An exposed phenylalanine on a short helix marked this site on RsfS, the ribosomal silencing factor from Chlorobiaceae. Charged residues flanked it, and a tryptophan lay on a nearby strand. The binder was an antibody Fv. All structures and binding effects described here were computed, not measured.

Target: MKSEHESNEAMVQEIEESELLAQRIAELALEKKCEVVKILDVRGLTSITDFFVIATADSERKAKASADHILDELRTEEGERPLHVEGLDSQHWILLDYVDVVVHLFLPDERRFYDLESLWSDAPTTLVG

Starting Fv: VH: EVQLVESGGGLVQPGGSLRLSCAASEFTVSSYEMSWVRQAPGKGLEWVSVIVYREITFYADSVKGRFTISRDSSKNTLYLQMNSLRAEDTAVYYCARAESFLIFAYWGQGTLVTVSS VL: DIQMTQPPSPLFASVGDRVTITCRASQSISNNLAWYQQKPGKAPKLLIYKASTLQSGVPSRFSGSGSETEFTLTISSLQPDDFATYYCQQYYDPSTTFGQGTKVEIK

A model of the two together, with the target as the first chain:
Amino acid sequence: MKSEHESNEAMVQEIEESELLAQRIAELALEKKCEVVKILDVRGLTSITDFFVIATADSERKAKASADHILDELRTEEGERPLHVEGLDSQHWILLDYVDVVVHLFLPDERRFYDLESLWSDAPTTLVG
Amino acid sequence: EVQLVESGGGLVQPGGSLRLSCAASEFTVSSYEMSWVRQAPGKGLEWVSVIVYREITFYADSVKGRFTISRDSSKNTLYLQMNSLRAEDTAVYYCARAESFLIFAYWGQGTLVTVSS
Amino acid sequence: DIQMTQPPSPLFASVGDRVTITCRASQSISNNLAWYQQKPGKAPKLLIYKASTLQSGVPSRFSGSGSETEFTLTISSLQPDDFATYYCQQYYDPSTTFGQGTKVEIK
Repeated sequence: MKSEHESNEAMVQEIEESELLAQRIAELALEKKCEVVKILDVRGLTSITDFFVIATADSERKAKASADHILDELRTEEGERPLHVEGLDSQHWILLDYVDVVVHLFLPDERRFYDLESLWSDAPTTLVG
Repeated sequence: EVQLVESGGGLVQPGGSLRLSCAASEFTVSSYEMSWVRQAPGKGLEWVSVIVYREITFYADSVKGRFTISRDSSKNTLYLQMNSLRAEDTAVYYCARAESFLIFAYWGQGTLVTVSS
Repeated sequence: DIQMTQPPSPLFASVGDRVTITCRASQSISNNLAWYQQKPGKAPKLLIYKASTLQSGVPSRFSGSGSETEFTLTISSLQPDDFATYYCQQYYDPSTTFGQGTKVEIK
């Protein structure tokens, strides 16, 4: 009884940390009015990361503002700094690499074209908003 | 001025391997979508592969599983590793920088790969 | 894959002619079409993207039109520098394809 209960709590704790980061990033994207915000659970499908967060920004300005918001809030709240950032200059496709979570902010046409969701069609997917 | 210089082409036997290089200047290769496009002698253009970020790559069906695109930011160089080469891989290989969507705004002058017994 | 079809090559023309090159897609590609110019021994040069948007530095005698499945590149007054092969390219999805090319030759 006791060991089974503790095992379930330990399992839940291990799963939640990277998933909580993905959820927080999705919330931050929604605060900047990003659209079709999805979390892809790629654990067991690749060793690159645990989660992708994929969101649409309808303009370059919104894409930049959303990226800056995520960067600033995660640094302030968690002391989290990305390992790598791409695309801040072009603002059509921005990537934020937080190791356990990789964030993709797309303009609509880029999201449709690259269609990363199809690349990972076996991943459990959550539409956050 | 933006420049792309391909190298590493040559004659190779079927089943062999070859690595192409594309040295870039006036921009950082890791900041852009980089592609390989090939042209068989007397034929049209055929897209081969693109790398957007270190780990995000796309390949034409004709080369998937045999070719690997990569880049080295410290050398500002794009690579194409070609394995299990076939006669139909004979072409001039161009390095290209895409603005977006595989729209190829900047091209190198190409390097010839000949796959023949 | 989406097939891109261009007219049989070559197309013969004289300096000063209005030249029209067509490109047909096997399915709708919206406006996801680019045009390239290529001269012998040289790399292709981007002319037009989004079917009708002129690339920076390309002369205004070049224009593009069309959408969905039918596209046209027009050279309003052919210049000596314009004798070349012209390719259309669909970039509707990552399996991008080119037309076989249309060579414009001196009449």

HC and LC denote the antibody's heavy and light chains, each numbered sequentially; residues without a prefix belong to the target. Each trial was compared with the baseline, the best design up to then.

Trial 1 made HC Y53->R in CDR-H2, where the tyrosine lay against E86 and W93 and hydrogen-bonded to the W93 backbone. The variant ranked lower and could not be placed reliably. Any attraction to E86 apparently failed to compensate for the lost ring.

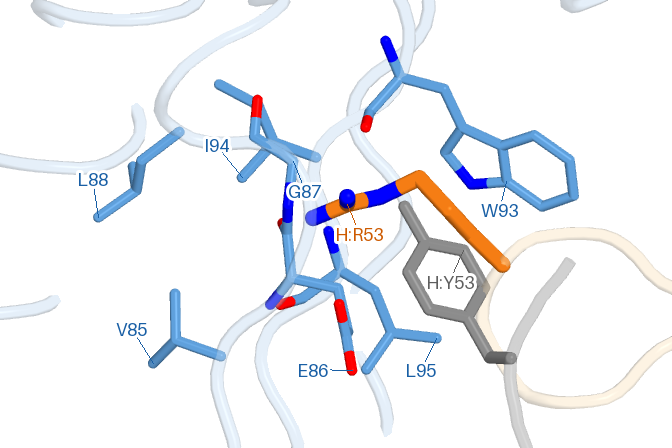
HC Y53->R overlaid on the earlier pose near E86 and W93, with the old side chain gray, the new one orange and target residues blue. Each close-up shows one of several predicted models, with close polar atoms joined by dashes; some don't hold up in repeat predictions, and the text doesn't count them.

Trial 2, LC D93->W, replaced a CDR-L3 aspartate that grazed F113. The calculation disfavored it. No dependable pose emerged, perhaps because the indole was too bulky for this edge.

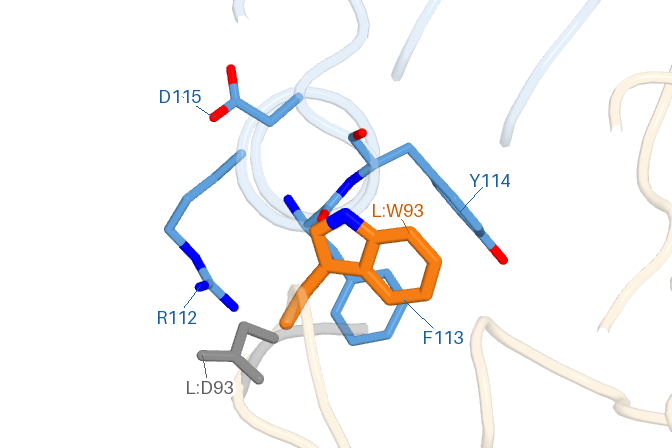
LC D93->W overlaid on the earlier pose, beside target residues R112 to D115.

Trial 3 combined HC S100->P + LC Y92->T. The CDR-H3 serine brushed E110 and Y114, while the tyrosine rested on R112 and hydrogen-bonded to it through its own backbone. The pair ranked lower, with an uncertain pose. Either a constrained loop or lost aromatic packing could have been responsible.

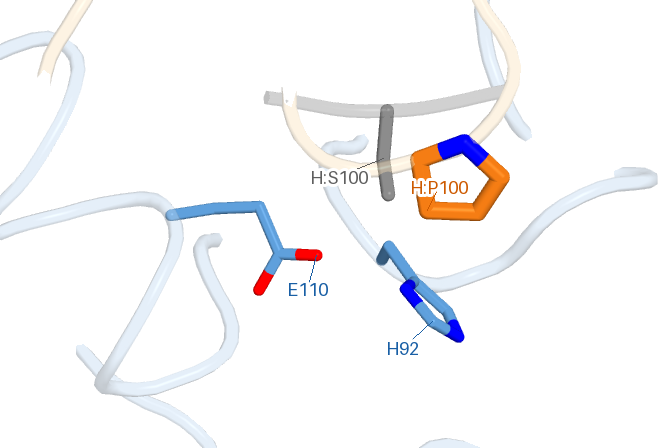
HC S100->P overlaid on the earlier pose, near H92 and E110.

In trial 4, HC R54->F replaced a CDR-H2 arginine that had no lasting target contact. This ranked higher and became the baseline. The ring settled against I48, L95 and V102, and its backbone hydrogen-bonded to E86. Covering that hydrophobic patch probably explained the gain.

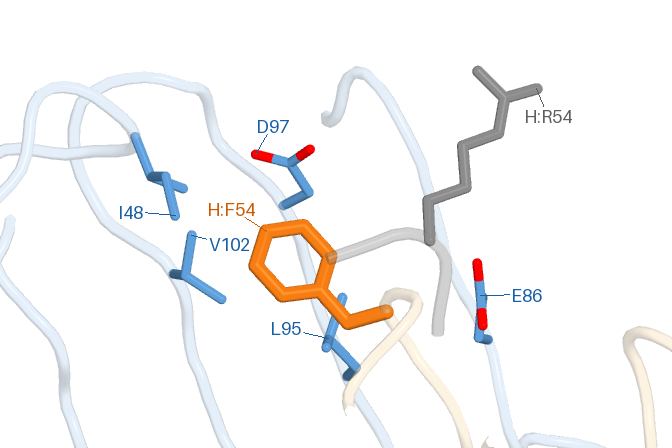
HC R54->F with I48, E86, L95 and V102.

Trial 5 introduced LC Y91->R at a CDR-L3 position only lightly touching F113. It was strongly disfavored, and its placement was unreliable. So faint a contact explained little; the tyrosine may have supported the neighboring loops.

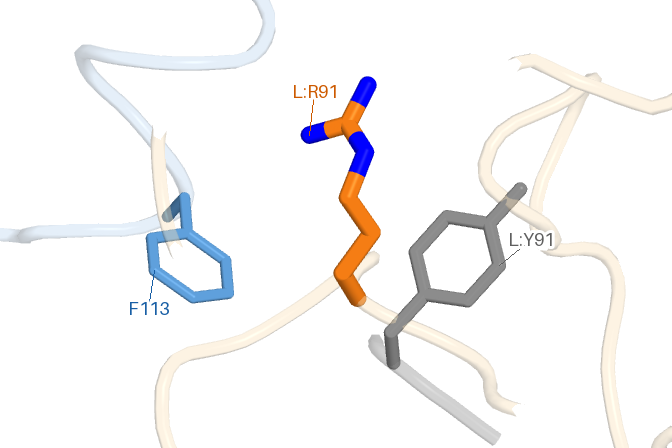
LC Y91->R near F113.

Trial 6 made HC V52->F in CDR-H2, where the valine nestled against W93 and Y114. The design ranked far lower. With no trustworthy pose to inspect, crowding between the target's rings was a plausible cause.

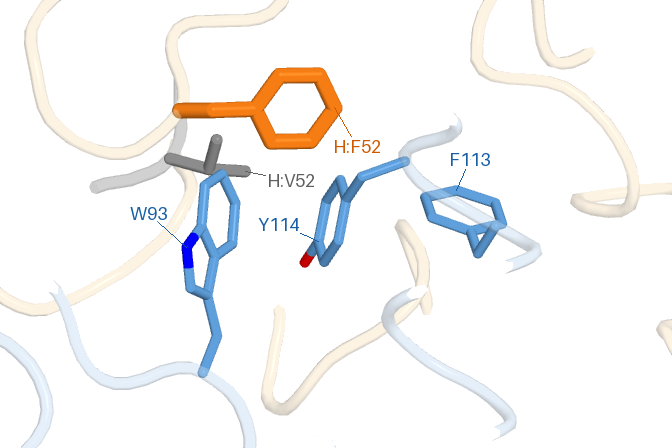
HC V52->F among W93, F113 and Y114.

Trial 7, HC L102->I, altered a CDR-H3 leucine resting on F113. The ranking held about level, and the baseline stayed. Isoleucine kept that contact, though HC V52 lost touch with Y114. Either aliphatic shape seemed adequate against the ring.

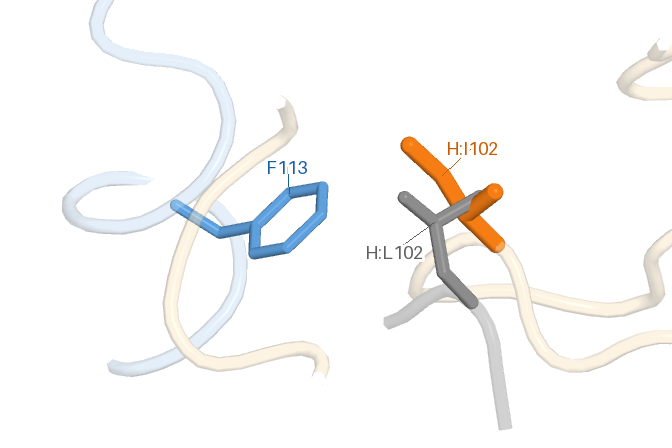
HC L102->I beside F113.

Trial 8 paired LC Y91->K + LC D93->N, both at the fringe of F113. The calculation strongly disfavored the pair and gave no firm pose. As in trial 5, a positive charge had replaced LC Y91, making it the likelier culprit, though the asparagine was not tested alone.

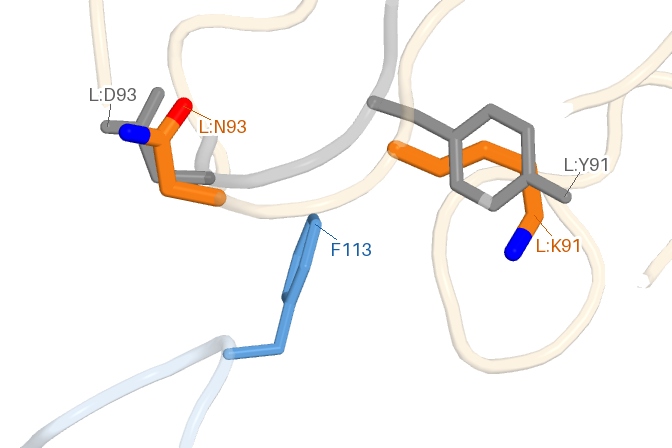
LC Y91->K + LC D93->N near F113.

Trial 9 made HC F101->N + HC L102->Y in CDR-H3. The phenylalanine had spanned D109, E110 and F113, and the leucine also met F113. This variant ranked much lower and lacked a credible pose. A short polar residue may have covered the helix poorly, or the tyrosine may have crowded it.

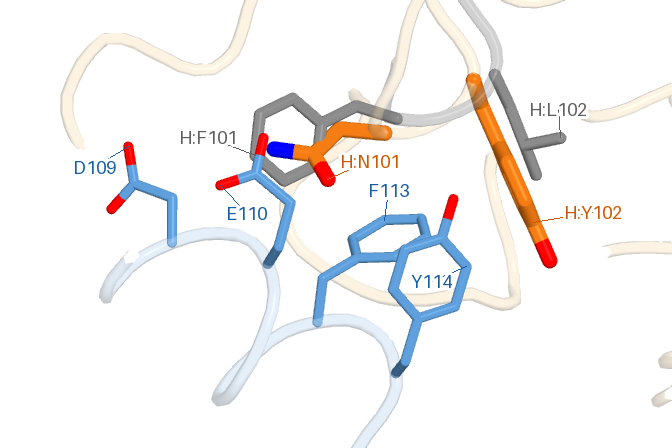
HC F101->N + HC L102->Y with D109, E110, F113 and Y114.

Trial 10 was HC E33->K + HC L102->E. The CDR-H1 glutamate lay against Y114 and hydrogen-bonded to it; the leucine covered F113. The ranking fell steeply, leaving the pose in doubt. Lysine could not accept a hydrogen bond, and glutamate was an unlikely partner for a nonpolar ring, so either may have hurt.

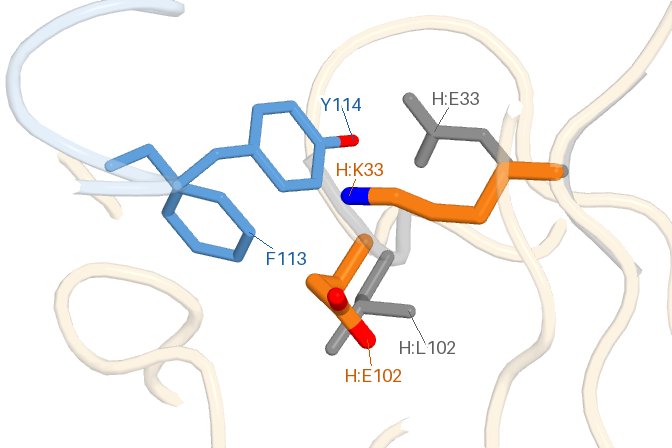
HC E33->K + HC L102->E overlaid on the earlier pose, near F113 and Y114.

Trial 11 joined HC V52->Y + HC F101->I, replacing the valine against W93 and Y114 and the phenylalanine against D109, E110 and F113. It was heavily disfavored, with no reliable placement. Given trial 6, a ring at HC 52 could have sufficed to explain this, leaving the isoleucine's effect unknown.

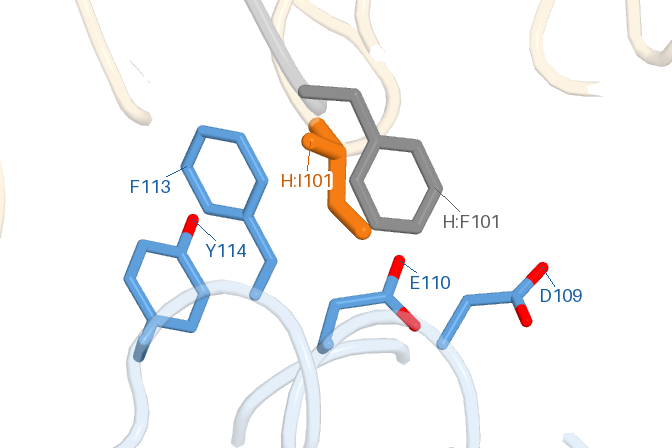
HC F101->I with D109, E110, F113 and Y114.

Trial 12 made HC F101->M, at the same position facing D109, E110 and F113. The calculation favored it, and it became the baseline. Methionine retained those partners and added packing and a hydrogen bond from its backbone to Y114, while HC V52 lost its Y114 contact. A flexible hydrophobic chain probably followed the helix more closely than a rigid ring.

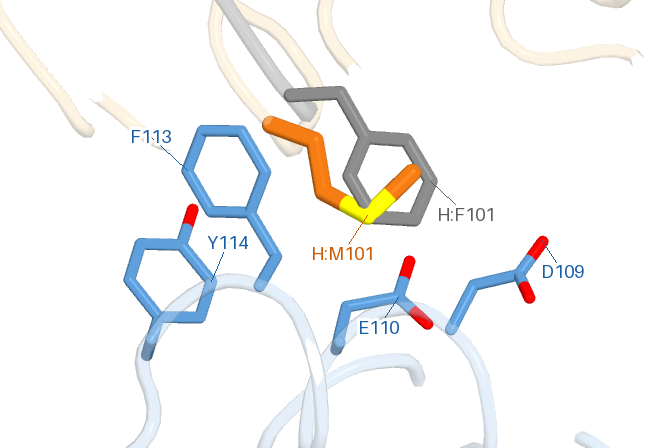
HC F101->M against D109, E110, F113 and Y114.

Trial 13, HC Y32->F, removed the hydroxyl from a CDR-H1 tyrosine that skimmed D89. The ranking was essentially unchanged, so the change was not kept. Phenylalanine made no persistent target contact, suggesting the original one mattered little.

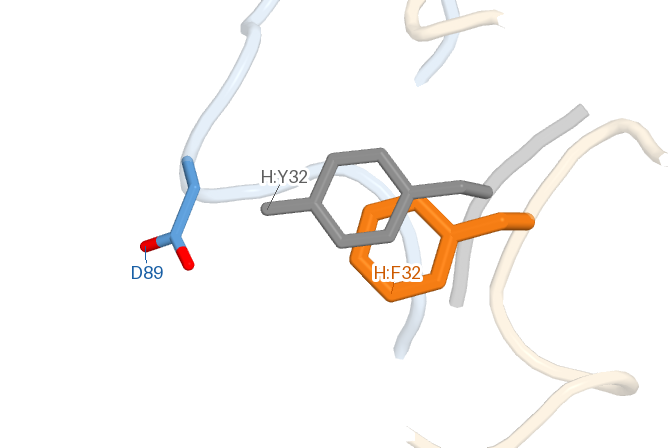
HC Y32->F near D89.

Trial 14 combined HC Y53->K + LC P94->R. The tyrosine lay against E86, W93 and L95, and the CDR-L3 proline against F113. The pair ranked far higher and became the baseline. Lysine kept the tyrosine's partners. Arginine still met F113, but also formed a salt bridge with D115 and hydrogen bonds to S118 and the Y114 and D115 backbones. Elsewhere, HC I56 gained contact with L116, and HC F58 with L119. The arginine's polar network offered a likely explanation, although neither change was tested alone.

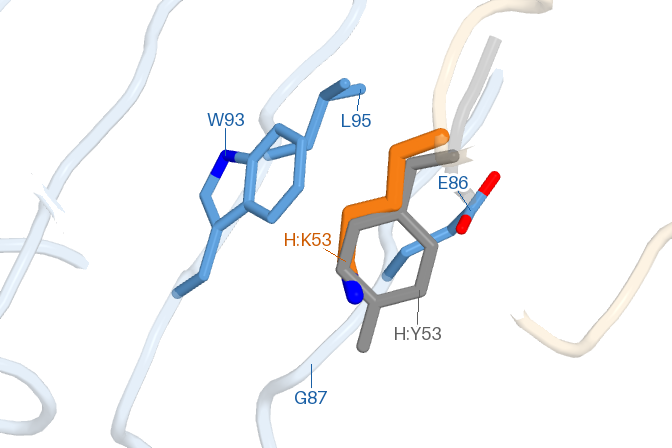
HC Y53->K with E86, W93 and L95.

Trial 15 made HC T57->L at a CDR-H2 position without a stable target contact. It ranked about the same and was not adopted. Leucine only grazed L119, probably too lightly to matter. HC K53 gained a hydrogen bond to the W93 backbone and HC I56 reached W93, without evident benefit.

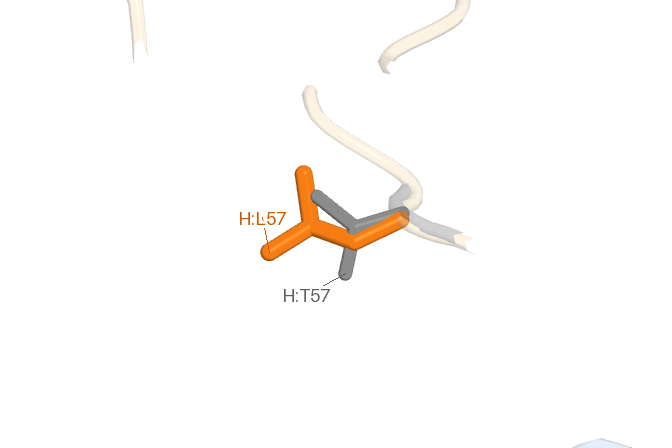
HC T57->L, with no target residue close enough to be drawn.

The best design came from trial 14 and carried HC Y53->K + HC R54->F + HC F101->M + LC P94->R. It ranked far above the start, with a confidently predicted interface in which HC F54 also touched the target's F52.

Final Fv: VH: EVQLVESGGGLVQPGGSLRLSCAASEFTVSSYEMSWVRQAPGKGLEWVSVIVKFEITFYADSVKGRFTISRDSSKNTLYLQMNSLRAEDTAVYYCARAESMLIFAYWGQGTLVTVSS VL: DIQMTQPPSPLFASVGDRVTITCRASQSISNNLAWYQQKPGKAPKLLIYKASTLQSGVPSRFSGSGSETEFTLTISSLQPDDFATYYCQQYYDRSTTFGQGTKVEIK

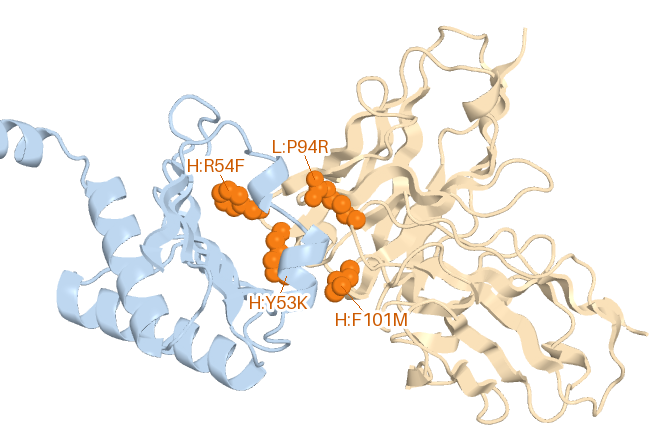
The final complex, target pale blue and binder pale orange, with side chains that differ from the start as orange spheres.

Overall, the predictions favored hydrophobic cover for two surfaces: phenylalanine at HC 54 on the I48, L95 and V102 patch, and methionine at HC 101 with leucine or isoleucine at HC 102 around F113. Arginine at LC 94, reaching D115 and S118, was favored together with lysine at HC 53 over E86 and W93. The best design also kept HC E33 on Y114, LC Y92 on R112, a compact valine at HC 52 beside W93, and HC I56 and HC F58 on L116 and L119.

The calculation argued against aromatic rings at HC 52, positive charge at LC 91, tryptophan at LC 93 and arginine at HC 53. Asparagine at HC 101 and tyrosine or glutamate at HC 102 were suspect, but appeared only in pairs. The peripheral changes at HC 32 and HC 57 offered no predicted gain.